# Tuning a nanobody against an MmcQ/YjbR family protein

This site asks a binder to handle mixed chemistry. Acidic and basic side chains sit close together on helices, next to hydrophobic patches and a loop rich in proline and glycine, so a charge that suits one neighbor may repel another. The target is an MmcQ/YjbR family DNA-binding protein from Microbacterium, and the binder is a nanobody.

Target sequence: MAAIEDVRALGTELERSYPVRVRGRLKFRVGQLVYVAFSLDESVMGFAFPKEEREALVGGDPRKFQMPSTSDLRFNWVHAELAALEPAEARELVVDAWRMVVPNKLARAYDLAHPGGPG

Starting nanobody: QVQLVESGGGSVQAGGSLRLSCAASGSISRFIVMGWYRQAPGKQRELVAAIDSDGITLYADFVKGRFTISRDNAKNTVYLQMNSLKPEDTAVYYCKAIAPRSPTSRRRVRYWGQGTQVTVSS

A model of the two together, with the target as the first chain:
Amino acid sequence: MAAIEDVRALGTELERSYPVRVRGRLKFRVGQLVYVAFSLDESVMGFAFPKEEREALVGGDPRKFQMPSTSDLRFNWVHAELAALEPAEARELVVDAWRMVVPNKLARAYDLAHPGGPG
Amino acid sequence: QVQLVESGGGSVQAGGSLRLSCAASGSISRFIVMGWYRQAPGKQRELVAAIDSDGITLYADFVKGRFTISRDNAKNTVYLQMNSLKPEDTAVYYCKAIAPRSPTSRRRVRYWGQGTQVTVSS
């Protein structure tokens, strides 16, 4: 079972990433781009994810993944229930989201340094 | 659809050499990283060496210059030249590759080989 504590450190440790709180909700940013955001009760993680693959992700495991709100459908964004994820799975989703908001060269340097994944 | 096929494992006396190969087969565009892990009985799997698509390499500290990773980009094949082998190097060696999920995707897919046994006798 994953919890916010399984991914919290990545919001600081990933290059150019920093955590912020907006109206009590923890978010991870690169520059002005939010790539991860948590619900107030910290049970749901929103994360950057390609729109083109989103319906397949949700349809494949609707216990884990849900579509975002109607107003967010235009963004590359999807939701996950943290308690339905394994910790390693949650960390992988955060790093995938981070890769979407950094230059390719930076993402590749991370992949070389972490060939087994984010740990 | 990707399969990683290892070869070159076997038995050797301490101080000897082996060369491992890992070829990717199937429908694949281009690996971002290829590398080698090993697992001895009762131990956790550990990184040995990795190489990216630009040829930049990373080695575990225990390698200490004894192993060299190299890559033939045209064949999507990675090699591990292992010299000055020690009994402590006895393990199953696994090839690993990281690729994008699709040509333009920032998401990663990881592939593992089936492993090849390396045994180093005293």

All structures and binding effects here are computed, and none is measured. Residues are numbered sequentially along each chain, without an antibody numbering scheme. Each round mutates the baseline, the best nanobody so far, and is compared with it.

## Round 1

Mutating Arg108 to Pro in CDR3 makes the nanobody much less likely to bind, by the model. The arginine forms a salt bridge with target Asp111 and lies against target Arg99 despite their like charges. Proline removes the charge and constrains the backbone, and the variant has no reliable placement.

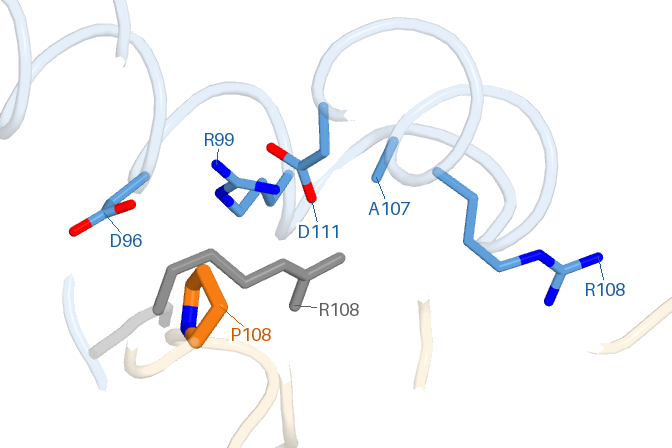
Binder Arg108 to Pro near target Arg99 and Asp111, with the old side chain gray, the new one orange and target residues blue. Here and below, any dashes link polar atoms that lie close in one sampled model; the text counts only contacts that most of the models share.

## Round 2

With Arg108 to Lys, the nanobody is expected to be a much weaker binder. Lysine keeps the charge, yet no dependable complex emerges. This suggests that pairing with target Asp111 relies on arginine's reach or its flat guanidinium group.

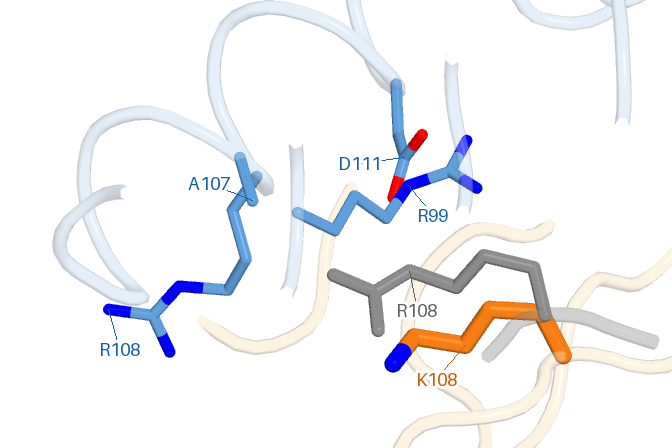
Binder Arg108 to Lys near target Arg99 and Asp111.

## Round 3

Ser105 to Met and Arg106 to Leu, both in CDR3, give a design expected to bind more weakly. The serine only grazes target Glu53, and methionine finds no lasting partner. Leucine touches target Pro50 and Met100 and hydrogen-bonds to target Arg99 through its backbone, but lacks the arginine's bonds to target Val102 and Asn104. Binder Arg107 also leaves target Asp96. Neither mutation can be blamed individually.

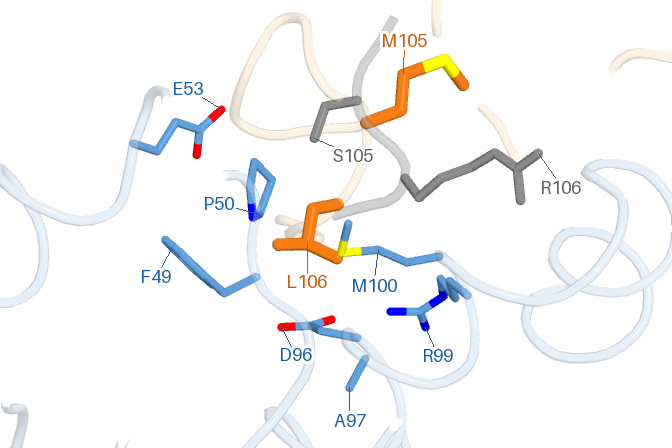
Binder Ser105 to Met and Arg106 to Leu near target Pro50, Glu53, Arg99 and Met100.

## Round 4

Ser105 to Leu alone leaves the nanobody less likely to bind, by the model. Leucine makes no persistent contact, although binder Ser102 gains a hydrogen bond to target Glu53. A hydrophobic group with nothing to cover may be a liability here.

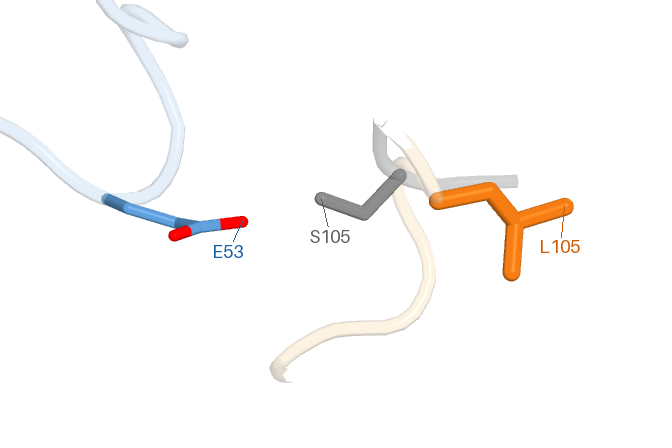
Binder Ser105 to Leu near target Glu53.

## Round 5

A much weaker binder is expected from Ile98 to His in CDR3. Isoleucine rests against target Asp111 and Pro115, whereas the variant cannot be placed reliably. The wider, polar ring may fit this space poorly.

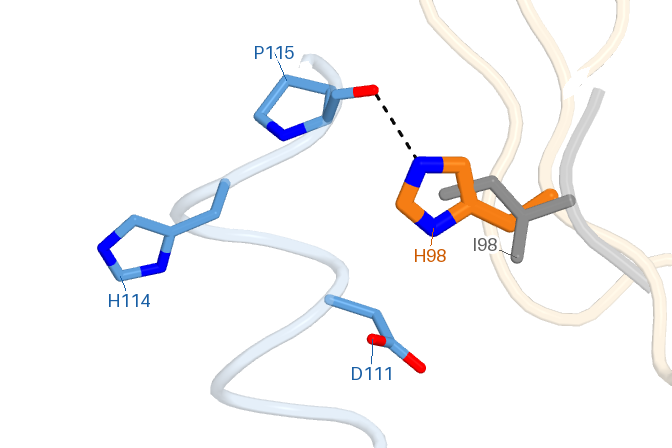
Binder Ile98 to His near target Asp111 and Pro115.

## Round 6

Asp52 to Lys in CDR2 makes binding far less likely, by the model. The aspartate only brushes target Leu112, which does little to explain why the modelled complex becomes uncertain. A longer, positive side chain may be unwelcome near target Arg108.

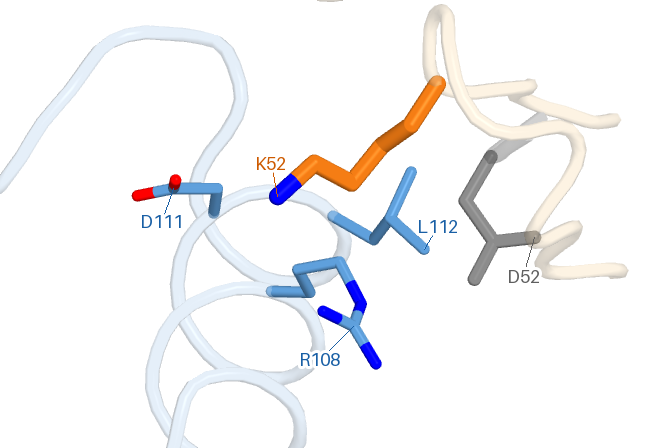
Binder Asp52 to Lys near target Arg108 and Leu112.

## Round 7

Combining Ile32 to Glu in CDR1 with Arg106 to Gln is expected to give a far weaker binder. In the baseline, the isoleucine lies against target Arg108, and binder Arg106 hydrogen-bonds to the backbone of target Arg99 and Val102. The variant has no trustworthy pose, and the two effects cannot be separated.

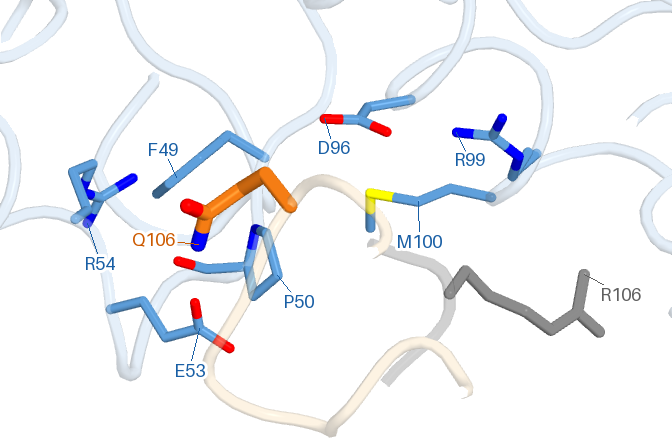
Binder Arg106 to Gln near target Arg99 and Met100, with the variant laid onto the earlier design's pose.

## Round 8

Ile32 to Gln by itself is much less likely to bind, by the model. Again no clear binding mode appears. With the previous round, this suggests that the position wants a nonpolar surface against target Arg108.

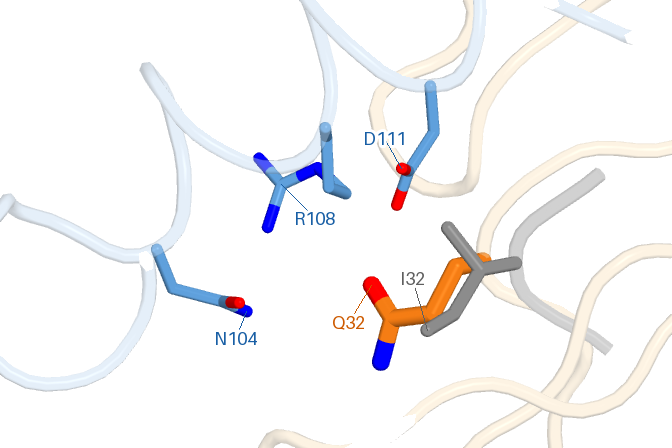
Binder Ile32 to Gln near target Arg108 and Asp111.

## Round 9

Ser105 to Asp with Arg107 to Lys, in CDR3, yields what is expected to be a much weaker binder. The arginine bridges to target Glu53 and touches target Phe49 and Asp96; the variant's placement is uncertain. Lysine may reproduce these contacts poorly, or the new aspartate may repel target Glu53.

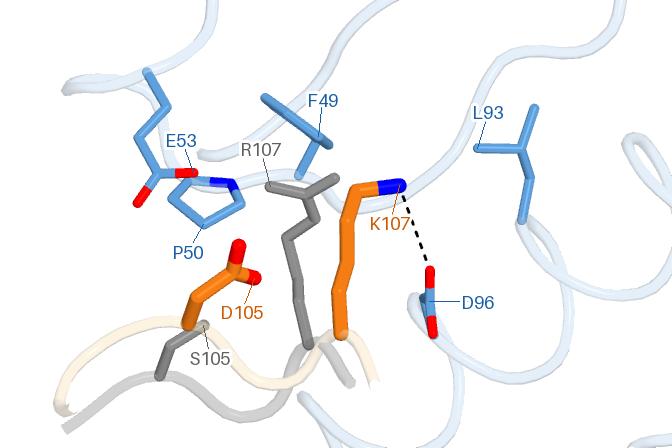
Binder Ser105 to Asp and Arg107 to Lys near target Phe49, Glu53 and Asp96.

## Round 10

By the model, Ile98 to Val with Ser105 to Thr is far less likely to bind. Both mutations are conservative, one beside target Asp111 and Pro115 and the other near target Glu53, yet no reliable pose results. The contacts do not explain so large a drop.

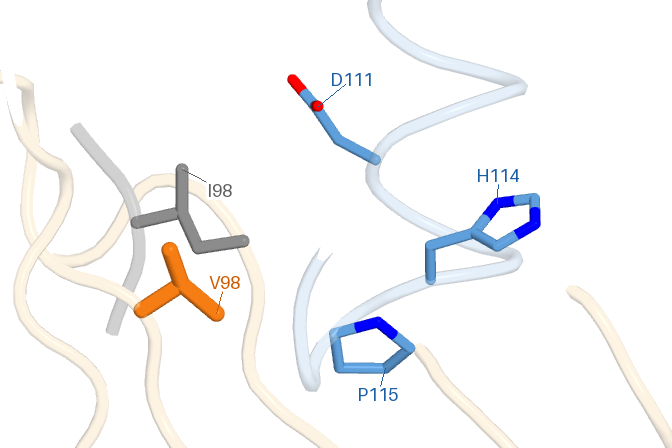
Binder Ile98 to Val near target Asp111 and Pro115.

## Round 11

Asp52 to Tyr is expected to make a much weaker binder. The light contact with target Leu112 gives way to an unresolved complex. Like lysine, tyrosine adds bulk and removes the negative charge, and either change could matter.

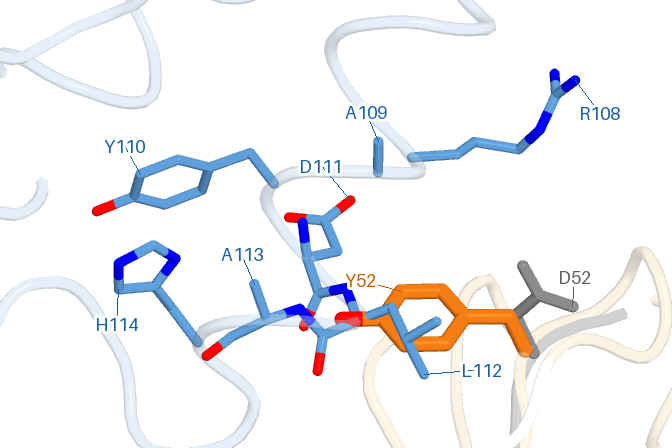
Binder Asp52 to Tyr near target Arg108 and Leu112, with the variant laid onto the earlier design's pose.

## Round 12

Leu58 to Asn in CDR2 makes the nanobody more likely to bind, by the model. Leucine touches target Leu112 and Ala113; asparagine stays against Leu112 and hydrogen-bonds to its backbone, plausibly satisfying an exposed polar group near the helix end. Binder Arg108 gains a backbone hydrogen bond to target Asp96, while binder Lys96 loses hold of target Pro115. This variant becomes the baseline.

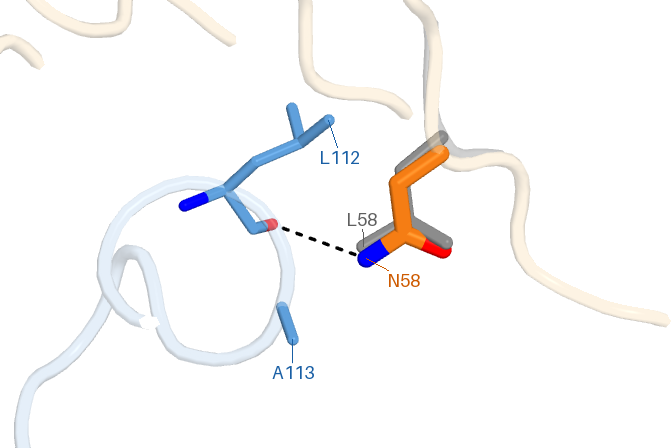
Binder Leu58 to Asn near target Leu112 and Ala113.

## Round 13

Arg101 to His in CDR3 is about as likely to bind as the baseline, by the model. Both residues merely skim target Glu53, suggesting a peripheral position. Binder Lys96 gains contact with target Pro115 and Gly116, while binder Ile32 leaves target Arg108. The mutation is not kept.

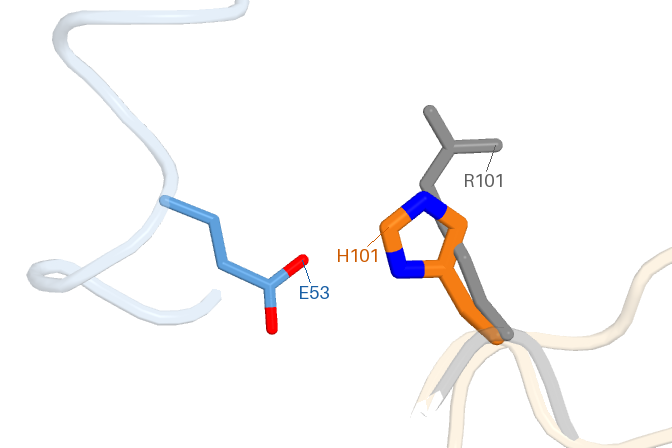
Binder Arg101 to His near target Glu53.

## Round 14

A stronger binder is expected from Arg110 to Tyr in CDR3. The arginine bridges to target Glu92 and bonds to the backbone of target Pro115, but sits near the positive target Arg99. Tyrosine hydrogen-bonds to both Glu92 and Arg99 and lies along target Gly116 and Gly117, probably relieving repulsion while covering the loop. Binder Lys96 also meets target Pro115 and Gly116. The mutation joins the baseline.

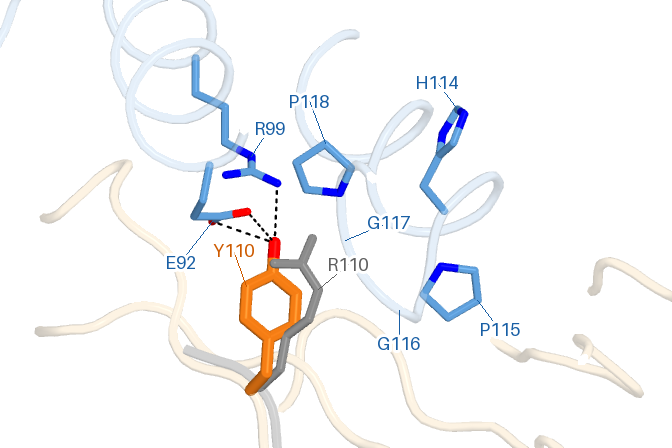
Binder Arg110 to Tyr near target Glu92, Arg99, Gly116 and Gly117.

## Round 15

With Ala50 to Ser in CDR2, expected binding strength is essentially unchanged. Serine keeps alanine's contact with target Pro115 and bonds to the backbone of target Leu112, but binder Asn58 loses its own bond there, so the gain looks like a trade. Binder Asp52 also shifts from target Leu112 to target Arg108. The baseline stands.

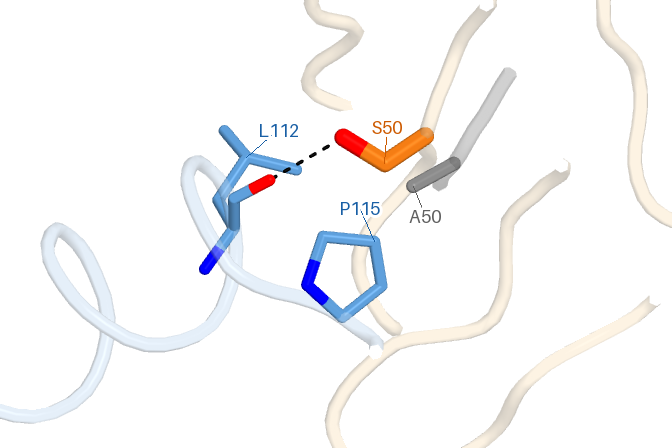
Binder Ala50 to Ser near target Leu112 and Pro115.

## Round 16

Together, Ile98 to Ala and Arg106 to Lys are expected to make a stronger binder. Alanine leaves target Asp111 and only grazes target Pro115. Lysine stays against target Arg99 and Met100 without the arginine's backbone bonds. Elsewhere, binder Asp52 gains a salt bridge with target Arg108, binder Ala50 reaches target Leu112, and binder Tyr110 reaches target Pro118, though some other packing is lost. Smaller side chains may let the interface resettle, but neither mutation is isolated. Both enter the baseline.

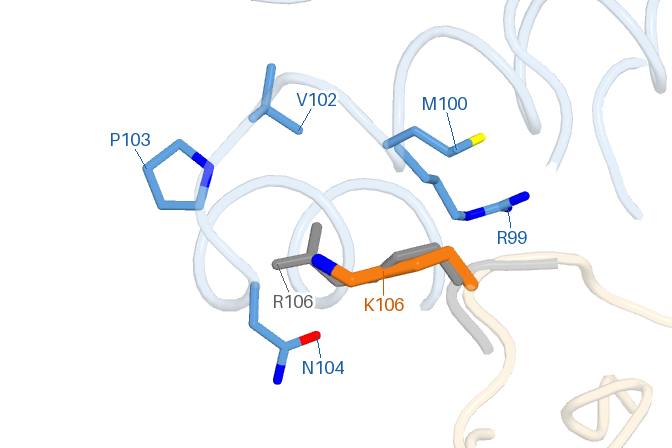
Binder Arg106 to Lys near target Arg99, Met100 and Val102.

## Round 17

Ile56 to Leu in CDR2 leaves the nanobody about equally likely to bind, by the model. Contact with target Leu112 loosens, apparently at little cost. Isoleucine stays.

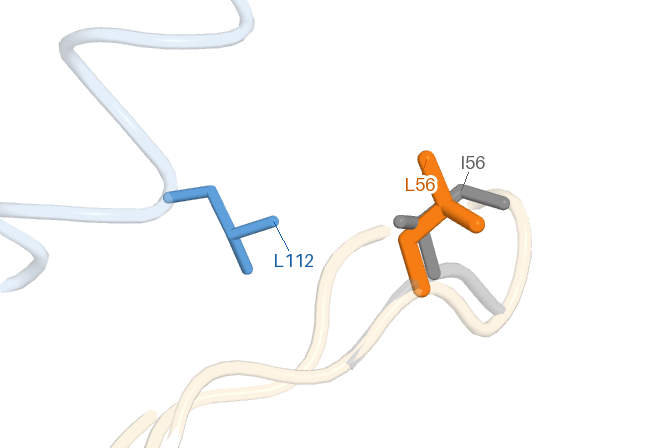
Binder Ile56 to Leu near target Leu112.

## Round 18

Tyr110 to Leu is expected to give a weaker binder. Leucine still touches target Glu92, Gly116 and Gly117, but loses target Pro118 and the hydrogen bond to target Arg99. Binder Lys106 gains a bond to the Arg99 backbone, which apparently cannot make up for the ring and hydroxyl. Tyrosine stays.

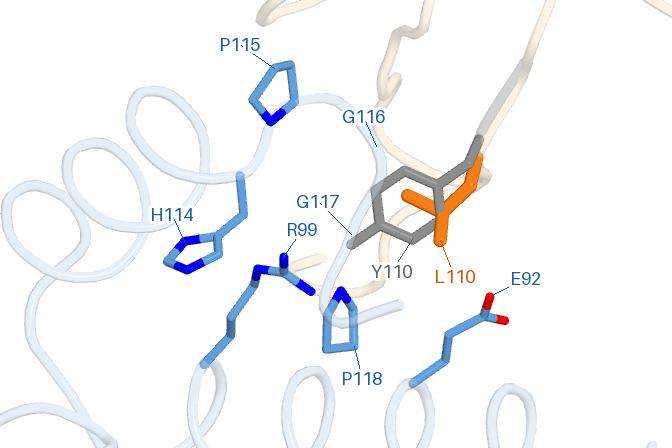
Binder Tyr110 to Leu near target Glu92, Arg99 and Pro118.

## What the target wants

The best design carries Leu58 to Asn, Ile98 to Ala, Arg106 to Lys and Arg110 to Tyr. By the model, it is far more likely to bind than the starting nanobody, and its interface is confidently predicted.

Final nanobody: QVQLVESGGGSVQAGGSLRLSCAASGSISRFIVMGWYRQAPGKQRELVAAIDSDGITNYADFVKGRFTISRDNAKNTVYLQMNSLKPEDTAVYYCKAAAPRSPTSKRRVYYWGQGTQVTVSS

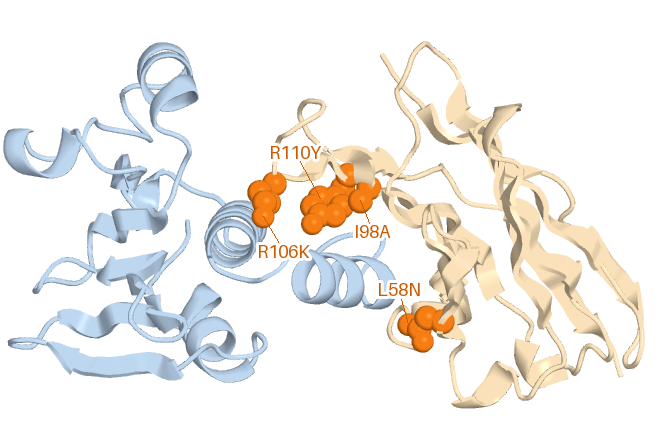
The final complex, with the target pale blue, the binder pale orange and side chains that differ from the start as orange spheres.

In CDR3, the predictions favor arginine at binder position 108, paired with target Asp111, and tyrosine at 110, bonding to target Arg99 and covering the glycine-rich loop. Binder Arg107 lies against target Phe49 and Asp96, though it is never mutated alone. Alanine at 98 and lysine at 106 are supported only as a pair.

Around target Arg108, they favor nonpolar binder Ile32 and small, acidic binder Asp52, joined by binder Ser53 and Asp54. Target Leu112 and Pro115 are covered by a largely hydrophobic face of binder Val33, Tyr37, Leu47, Ala50 and Ile56, with binder Asn58 supplying a hydrogen bond to the target backbone.

The predictions argue against replacing binder Arg108, even with lysine, and against polar residues at binder position 32, bulky or positive ones at 52, histidine at 98, large hydrophobic ones at 105, and leucine in place of tyrosine at 110.